User: The target is an HxlR-type helix-turn-helix protein from Lactococcus. Its sequence is: MYLNEFDATMKLIQGKWKIYIIYYIHEQDTTRFNQLSRDLPDVSRKTLTLQLRQLERDGLIVRTTTSGYPLKVEYHLTSVGLSMIPVLDTICDWGNDHISADLLAAKLCD

The starting design is a 90-residue minibinder: SQEELYREAAEQQGKFKDALKELAAKVERSKKDPELYKKLKAEFELTQKQFDKLSAAFDKYKAAGEERRVRMVAKTFKQYAKHIERVLKQ

Co-folded model of the target and the binder:
Amino acid sequence: MYLNEFDATMKLIQGKWKIYIIYYIHEQDTTRFNQLSRDLPDVSRKTLTLQLRQLERDGLIVRTTTSGYPLKVEYHLTSVGLSMIPVLDTICDWGNDHISADLLAAKLCD
Amino acid sequence: SQEELYREAAEQQGKFKDALKELAAKVERSKKDPELYKKLKAEFELTQKQFDKLSAAFDKYKAAGEERRVRMVAKTFKQYAKHIERVLKQ
Repeated sequence: MYLNEFDATMKLIQGKWKIYIIYYIHEQDTTRFNQLSRDLPDVSRKTLTLQLRQLERDGLIVRTTTSGYPLKVEYHLTSVGLSMIPVLDTICDWGNDHISADLLAAKLCD
Repeated sequence: SQEELYREAAEQQGKFKDALKELAAKVERSKKDPELYKKLKAEFELTQKQFDKLSAAFDKYKAAGEERRVRMVAKTFKQYAKHIERVLKQ
């Protein structure tokens, strides 16, 4: 049970890494674990695995594997995950308008 | 160029729309399989709603000259088309 729609929504994307992961998957035709790990070098592989599992459990991403060998694991945004992108983009615009660039280690929505 | 960006975004919008037509057709073909029908119909309804919302946003952003937001919408149109393609293959 969530307190309200904001509580429920924030729990899907809160934390240091989930928004980063969603944006990175959105930018790629195909996203694999090792590519994502290289694109987010400050995230341990253990932490990245846990974040991806939570995003999958929450229905924002899907994990697929090829039937061939070697197995290739790919991540894609679901319909629900894609519907979050305009929401996150609006948040990012607000940040760009009100947060000094000097305080940002990176920009995600350029 | 701004013109090239808007043309590319409209092209991706068209691909999303075409993919939705294919999904709608598959929903109709799936009526004899209740589990598949329920799954595909849910995907279609959600994705059609998102197409309508993104298309309205696209028109608004073009009119306002908000090129960064048009780029976001174009990428999102593209990703929805690819998502539907994956759903259709399952």

What is the binding site like?

Model: It is mostly helical. The target offers a largely uncharged stretch around S79, L82 and S83, the histidines H26 and H76, and acidic residues including E27, D29, D89 and D93. The binder faces it with helices 2 and 3. All structures and binding changes here are computed, not measured in a lab.

User: Rank H83N against the starting design: which binds more strongly?

Model: Neither; they are predicted to be equivalent, so the start remains the current lead. Histidine rests against target T78 and S79, while asparagine keeps only T78. New polar contacts from binder R69 and Q79 may compensate.

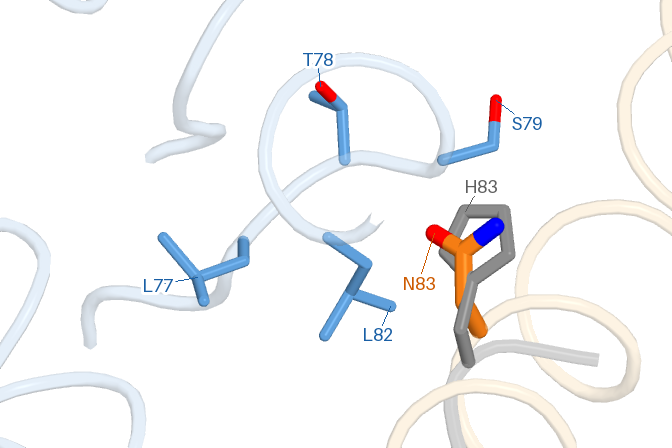
H83N near target T78 and S79, with the old side chain gray, the new one orange and target residues blue. The close-ups each come from a single predicted structure, whose polar contacts are dashed; the description keeps to bonds found in a majority of the models.

User: What's the binding outcome of Y80F?

Model: A predicted improvement, making this mutant the current lead. Removing the hydroxyl ends hydrogen bonds to the backbone of target S79 and S83, while the ring stays against L82. Burying a hydroxyl means stripping away its water, a cost those bonds may not repay.

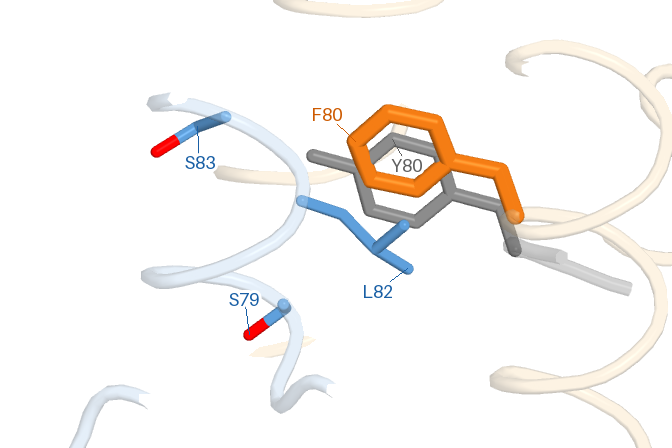
Y80F beside target S79, L82 and S83.

User: Weaker or stronger with Q79G?

Model: Neither, as modelled, so it is not kept. Glycine gives up hydrogen bonds to the backbone of target H26 and Q28 and only grazes L82. Binder F80 gains packing against target S83, possibly offsetting the loss.

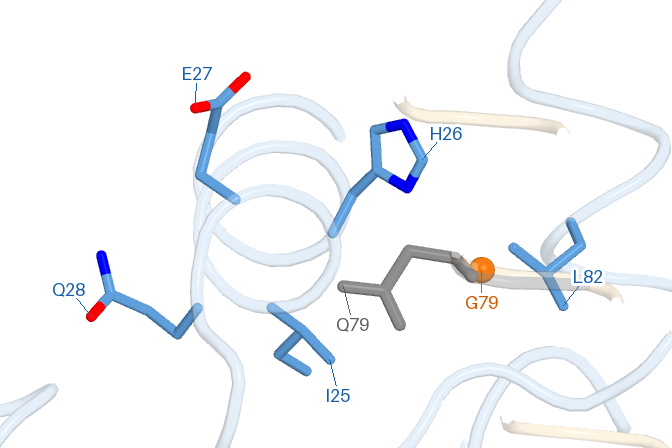
Q79G with target H26, Q28 and L82.

User: How does E43M rank against the current lead?

Model: The lead is predicted to bind far more strongly. Glutamate on helix 2 hydrogen-bonds to target S79, which methionine merely brushes. A polar partner seems useful here, though new bonds to S79 from binder T47 and H83 leave the size of the drop unexplained.

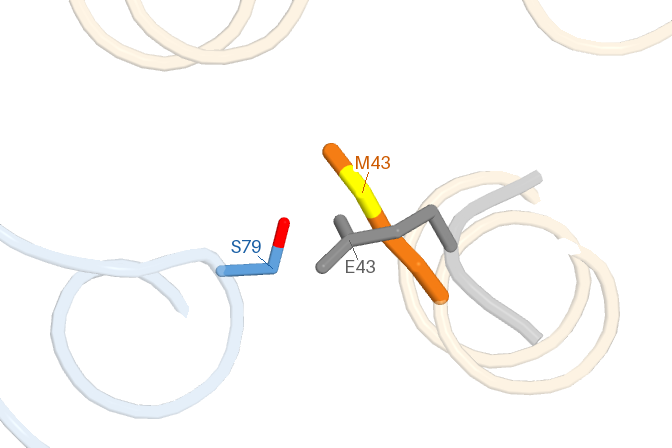
E43M next to target S79.

User: What does R86A do to binding?

Model: It reduces predicted binding. Arginine, late in helix 3, both lies against and hydrogen-bonds to target H76, on a strand. Alanine appears too short to hold any contact.

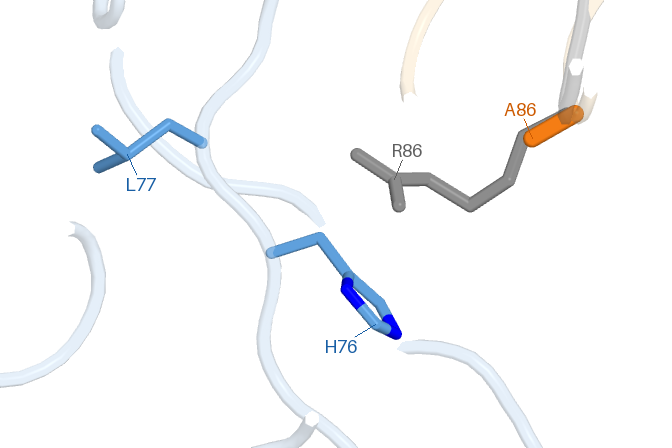
R86A with target H76 and L77.

User: Is the binder weaker or stronger with R86S?

Model: Weaker, by prediction. Serine also loses target H76, and binder M72 leaves target C109. Polarity without arginine's reach seems insufficient.

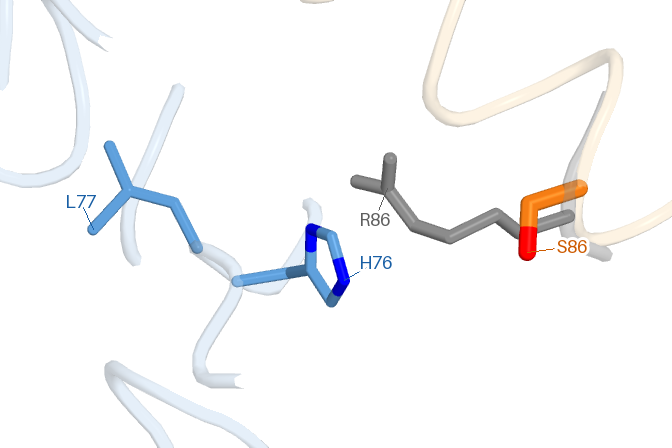
R86S with target H76 and L77.

User: Which binds more strongly, the current lead or a mutant with T76H, F80V and H83A?

Model: The lead, by a large predicted margin. The binder's new histidine keeps the hydrogen bond to target H26, and valine still meets L82, but alanine loses most of histidine's packing on target T78, S79 and L82. Binder R68 and M72 lose contacts too. Removing two rings may loosen the interface, though no mutation can be blamed alone.

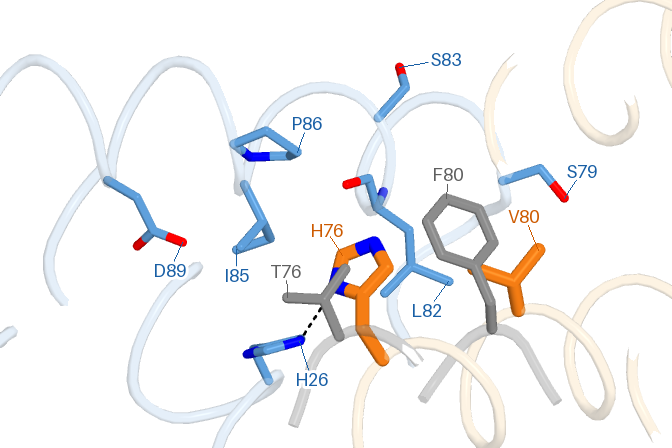
T76H and F80V among target H26, L82 and I85.

User: What's the outcome of L46F with M72R?

Model: Predicted binding improves, and this becomes the current lead. On helix 2, phenylalanine extends leucine's contact with target S79 to V80 and S83. On helix 3, arginine keeps methionine's packing against target D89 and C109 and adds salt bridges to E27 and D89. Broader packing, complementary charge or both could be responsible.

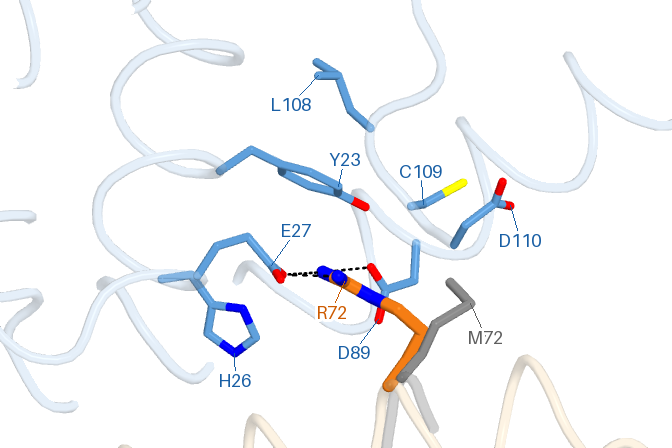
M72R near target E27, D89 and C109.

User: Weaker or stronger with F80I?

Model: Weaker in the prediction. Isoleucine retains target L82 but loses S79, suggesting that a flat ring covers this patch better than a branched chain. Salt bridges from binder R68 and K82 also disappear.

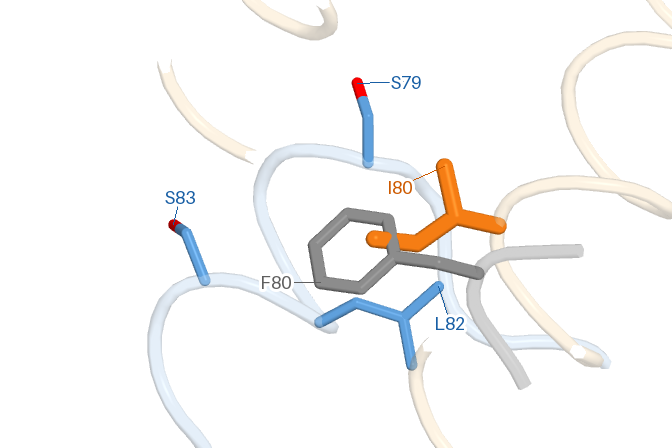
F80I beside target S79, L82 and S83.

User: Rank the combination of R68H, K78H and R86N against the current lead.

Model: The lead is expected to bind more strongly. Binder position 68 loses its salt bridge to target D93, position 78 trades its bridge to target D29 for a hydrogen bond, and position 86 lets go of target H76. That last loss echoes the other R86 mutants, but its share here is uncertain.

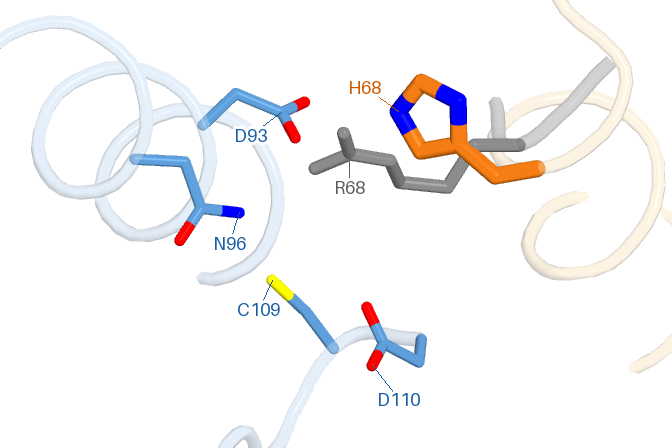
R68H near target D93 and D110.

User: What happens to binding with T76I and K82I?

Model: It is predicted to fall. Binder position 76 exchanges its hydrogen bond to target H26 for packing on I85 and P86, while position 82 loses its salt bridge to target D29. The added nonpolar contact apparently cannot make up the difference.

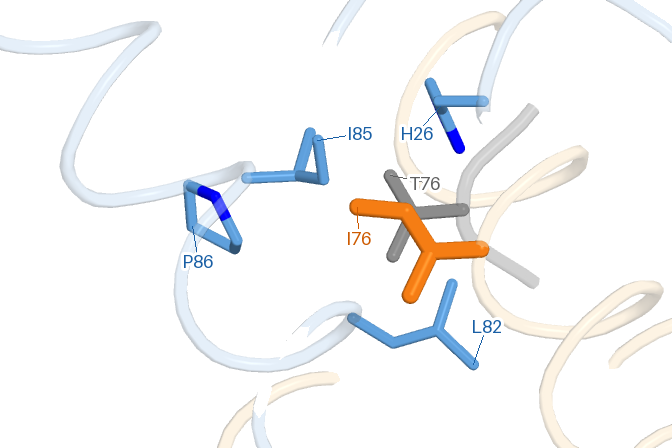
T76I with target H26, I85 and P86.

User: Weaker or stronger with Q50H, K78H and Q79G together?

Model: Stronger, as computed, and all three carry into the current lead. Binder H50 lies against target S83 as glutamine does, and binder H78 hydrogen-bonds to target D29 in place of a salt bridge. Glycine again sheds bonds to the target backbone while binder F80 gains target S83. Q79G alone looks neutral in an earlier lead, and the contacts do not clearly explain this gain.

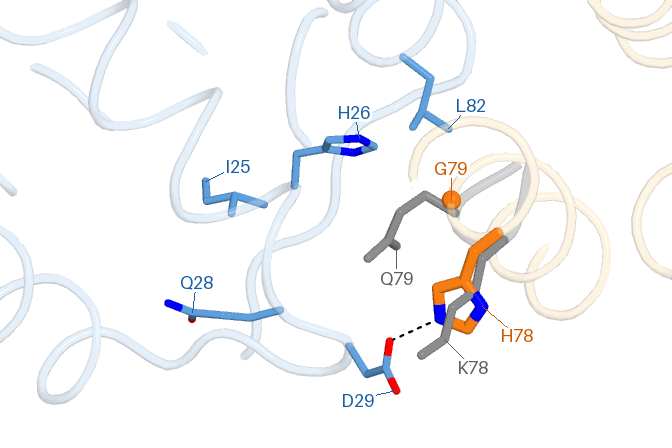
Q79G and K78H near target H26, Q28 and D29.

User: How does T76L with G79I compare with the current lead?

Model: The lead has far stronger predicted binding. Both new side chains touch target H26 and L82, but the hydrogen bond to H26 goes, and binder R72 and F80 lose packing. The extra bulk may keep helix 3 from settling.

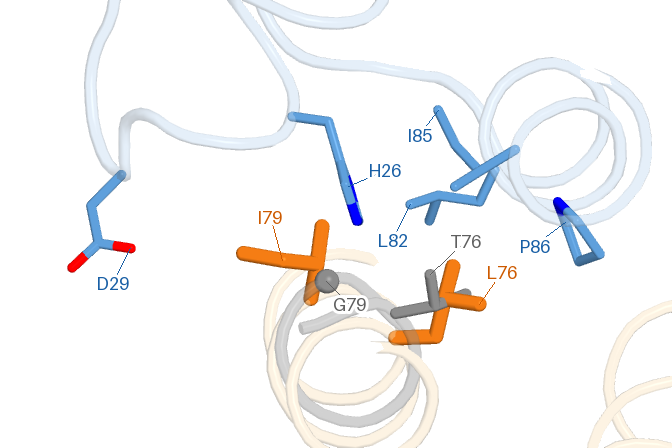
T76L and G79I among target H26, L82, I85 and P86.

User: What's the binding outcome of K75R?

Model: No meaningful shift is predicted, so lysine stays. Both side chains lie along target H26 and E27. Arginine adds hydrogen bonds to their backbone and a salt bridge to target D29, but such bonds may gain little when water competes.

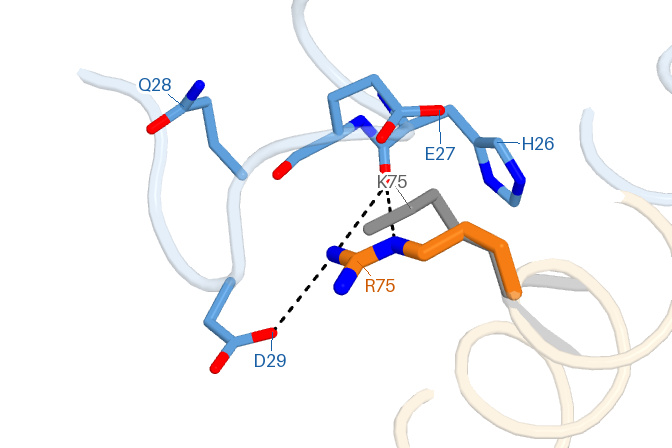
K75R beside target H26, E27 and D29.

User: Is a mutant with F46H, G79V and R86Y weaker or stronger?

Model: Far weaker, as modelled. Histidine keeps target S79 and V80 but loses S83, as does binder F80. Valine adds packing on target H26 and L82, while tyrosine covers target V62, T64 and H76 without arginine's hydrogen bond. Any of the three could contribute.

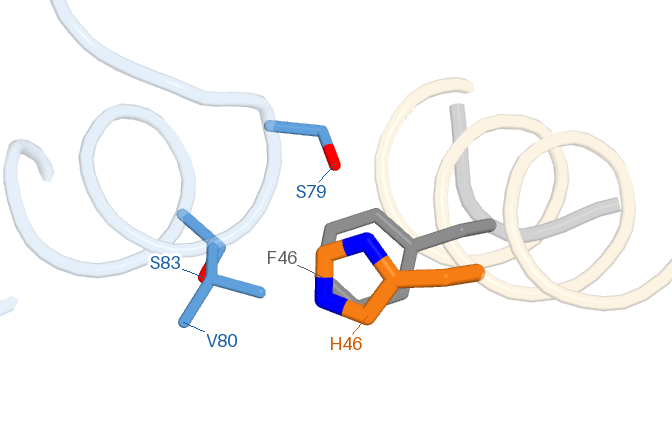
F46H with target S79, V80 and S83.

User: Rank a mutant carrying R68Q, H78N and G79H against the current lead.

Model: The lead is far stronger by prediction. Glutamine holds target D110 but loses the salt bridge to D93, and asparagine hardly reaches D29. Histidine restores bonds to the backbone of target H26 and Q28, yet binder F80 and H83 lose some packing. Those bonds seem a poor exchange for the combined losses.

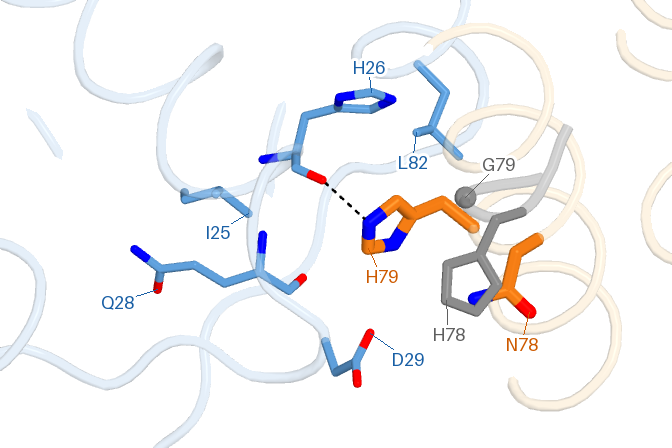
G79H and H78N near target H26, Q28 and D29.

User: What comes of combining H50K, K75L and F80N?

Model: A large predicted reduction. In the lead, these positions contact target S83, the H26 and E27 pair, and the patch around L82, respectively. The mutant cannot be placed reliably, so its contacts are unknown. Losing the binder's F80 ring is one plausible cause.

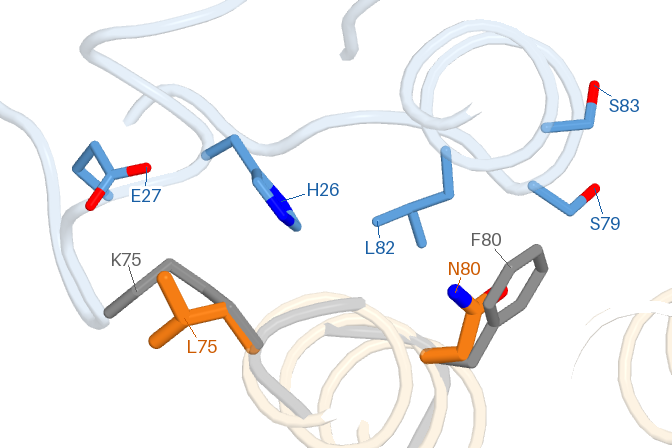
K75L and F80N, overlaid on the earlier design's pose, with target H26, E27, S79, L82 and S83.

User: Which design ranks best overall?

Model: The one carrying L46F, Q50H, M72R, K78H, Q79G and Y80F. Its interface is confidently modelled, and its predicted binding is far better than the start's.

Its sequence is: SQEELYREAAEQQGKFKDALKELAAKVERSKKDPELYKKLKAEFEFTQKHFDKLSAAFDKYKAAGEERRVRRVAKTFHGFAKHIERVLKQ

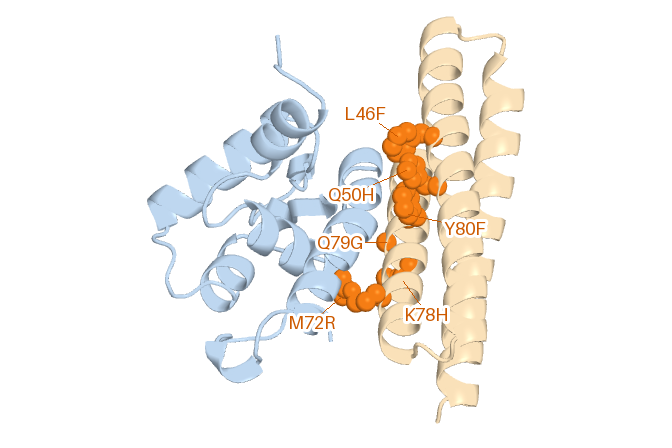
The whole final complex, with the target pale blue, the binder pale orange and side chains that differ from the start as orange spheres.

User: What does this target want from a binder?

Model: The predictions favor rings over the target's T78 to S83 stretch, supplied by binder F46, H50, F80 and H83. The evidence is clearest at position 80, where phenylalanine outranks tyrosine and isoleucine, whereas position 83 tolerates asparagine.

Around that patch, they favor hydrogen bonds from binder E43 to target S79, binder T76 to target H26, and the long binder R86 to target H76. Binder arginines at 68, 69 and 72 meet the target's acids, and binder H78 meets D29. Of these polar positions, only 43 and 86 are tested alone.

They disfavor shortening binder R86, putting methionine at 43 or removing the ring at 80. Mutants that enlarge binder T76 or G79, or replace R68, also rank lower, though always alongside other mutations.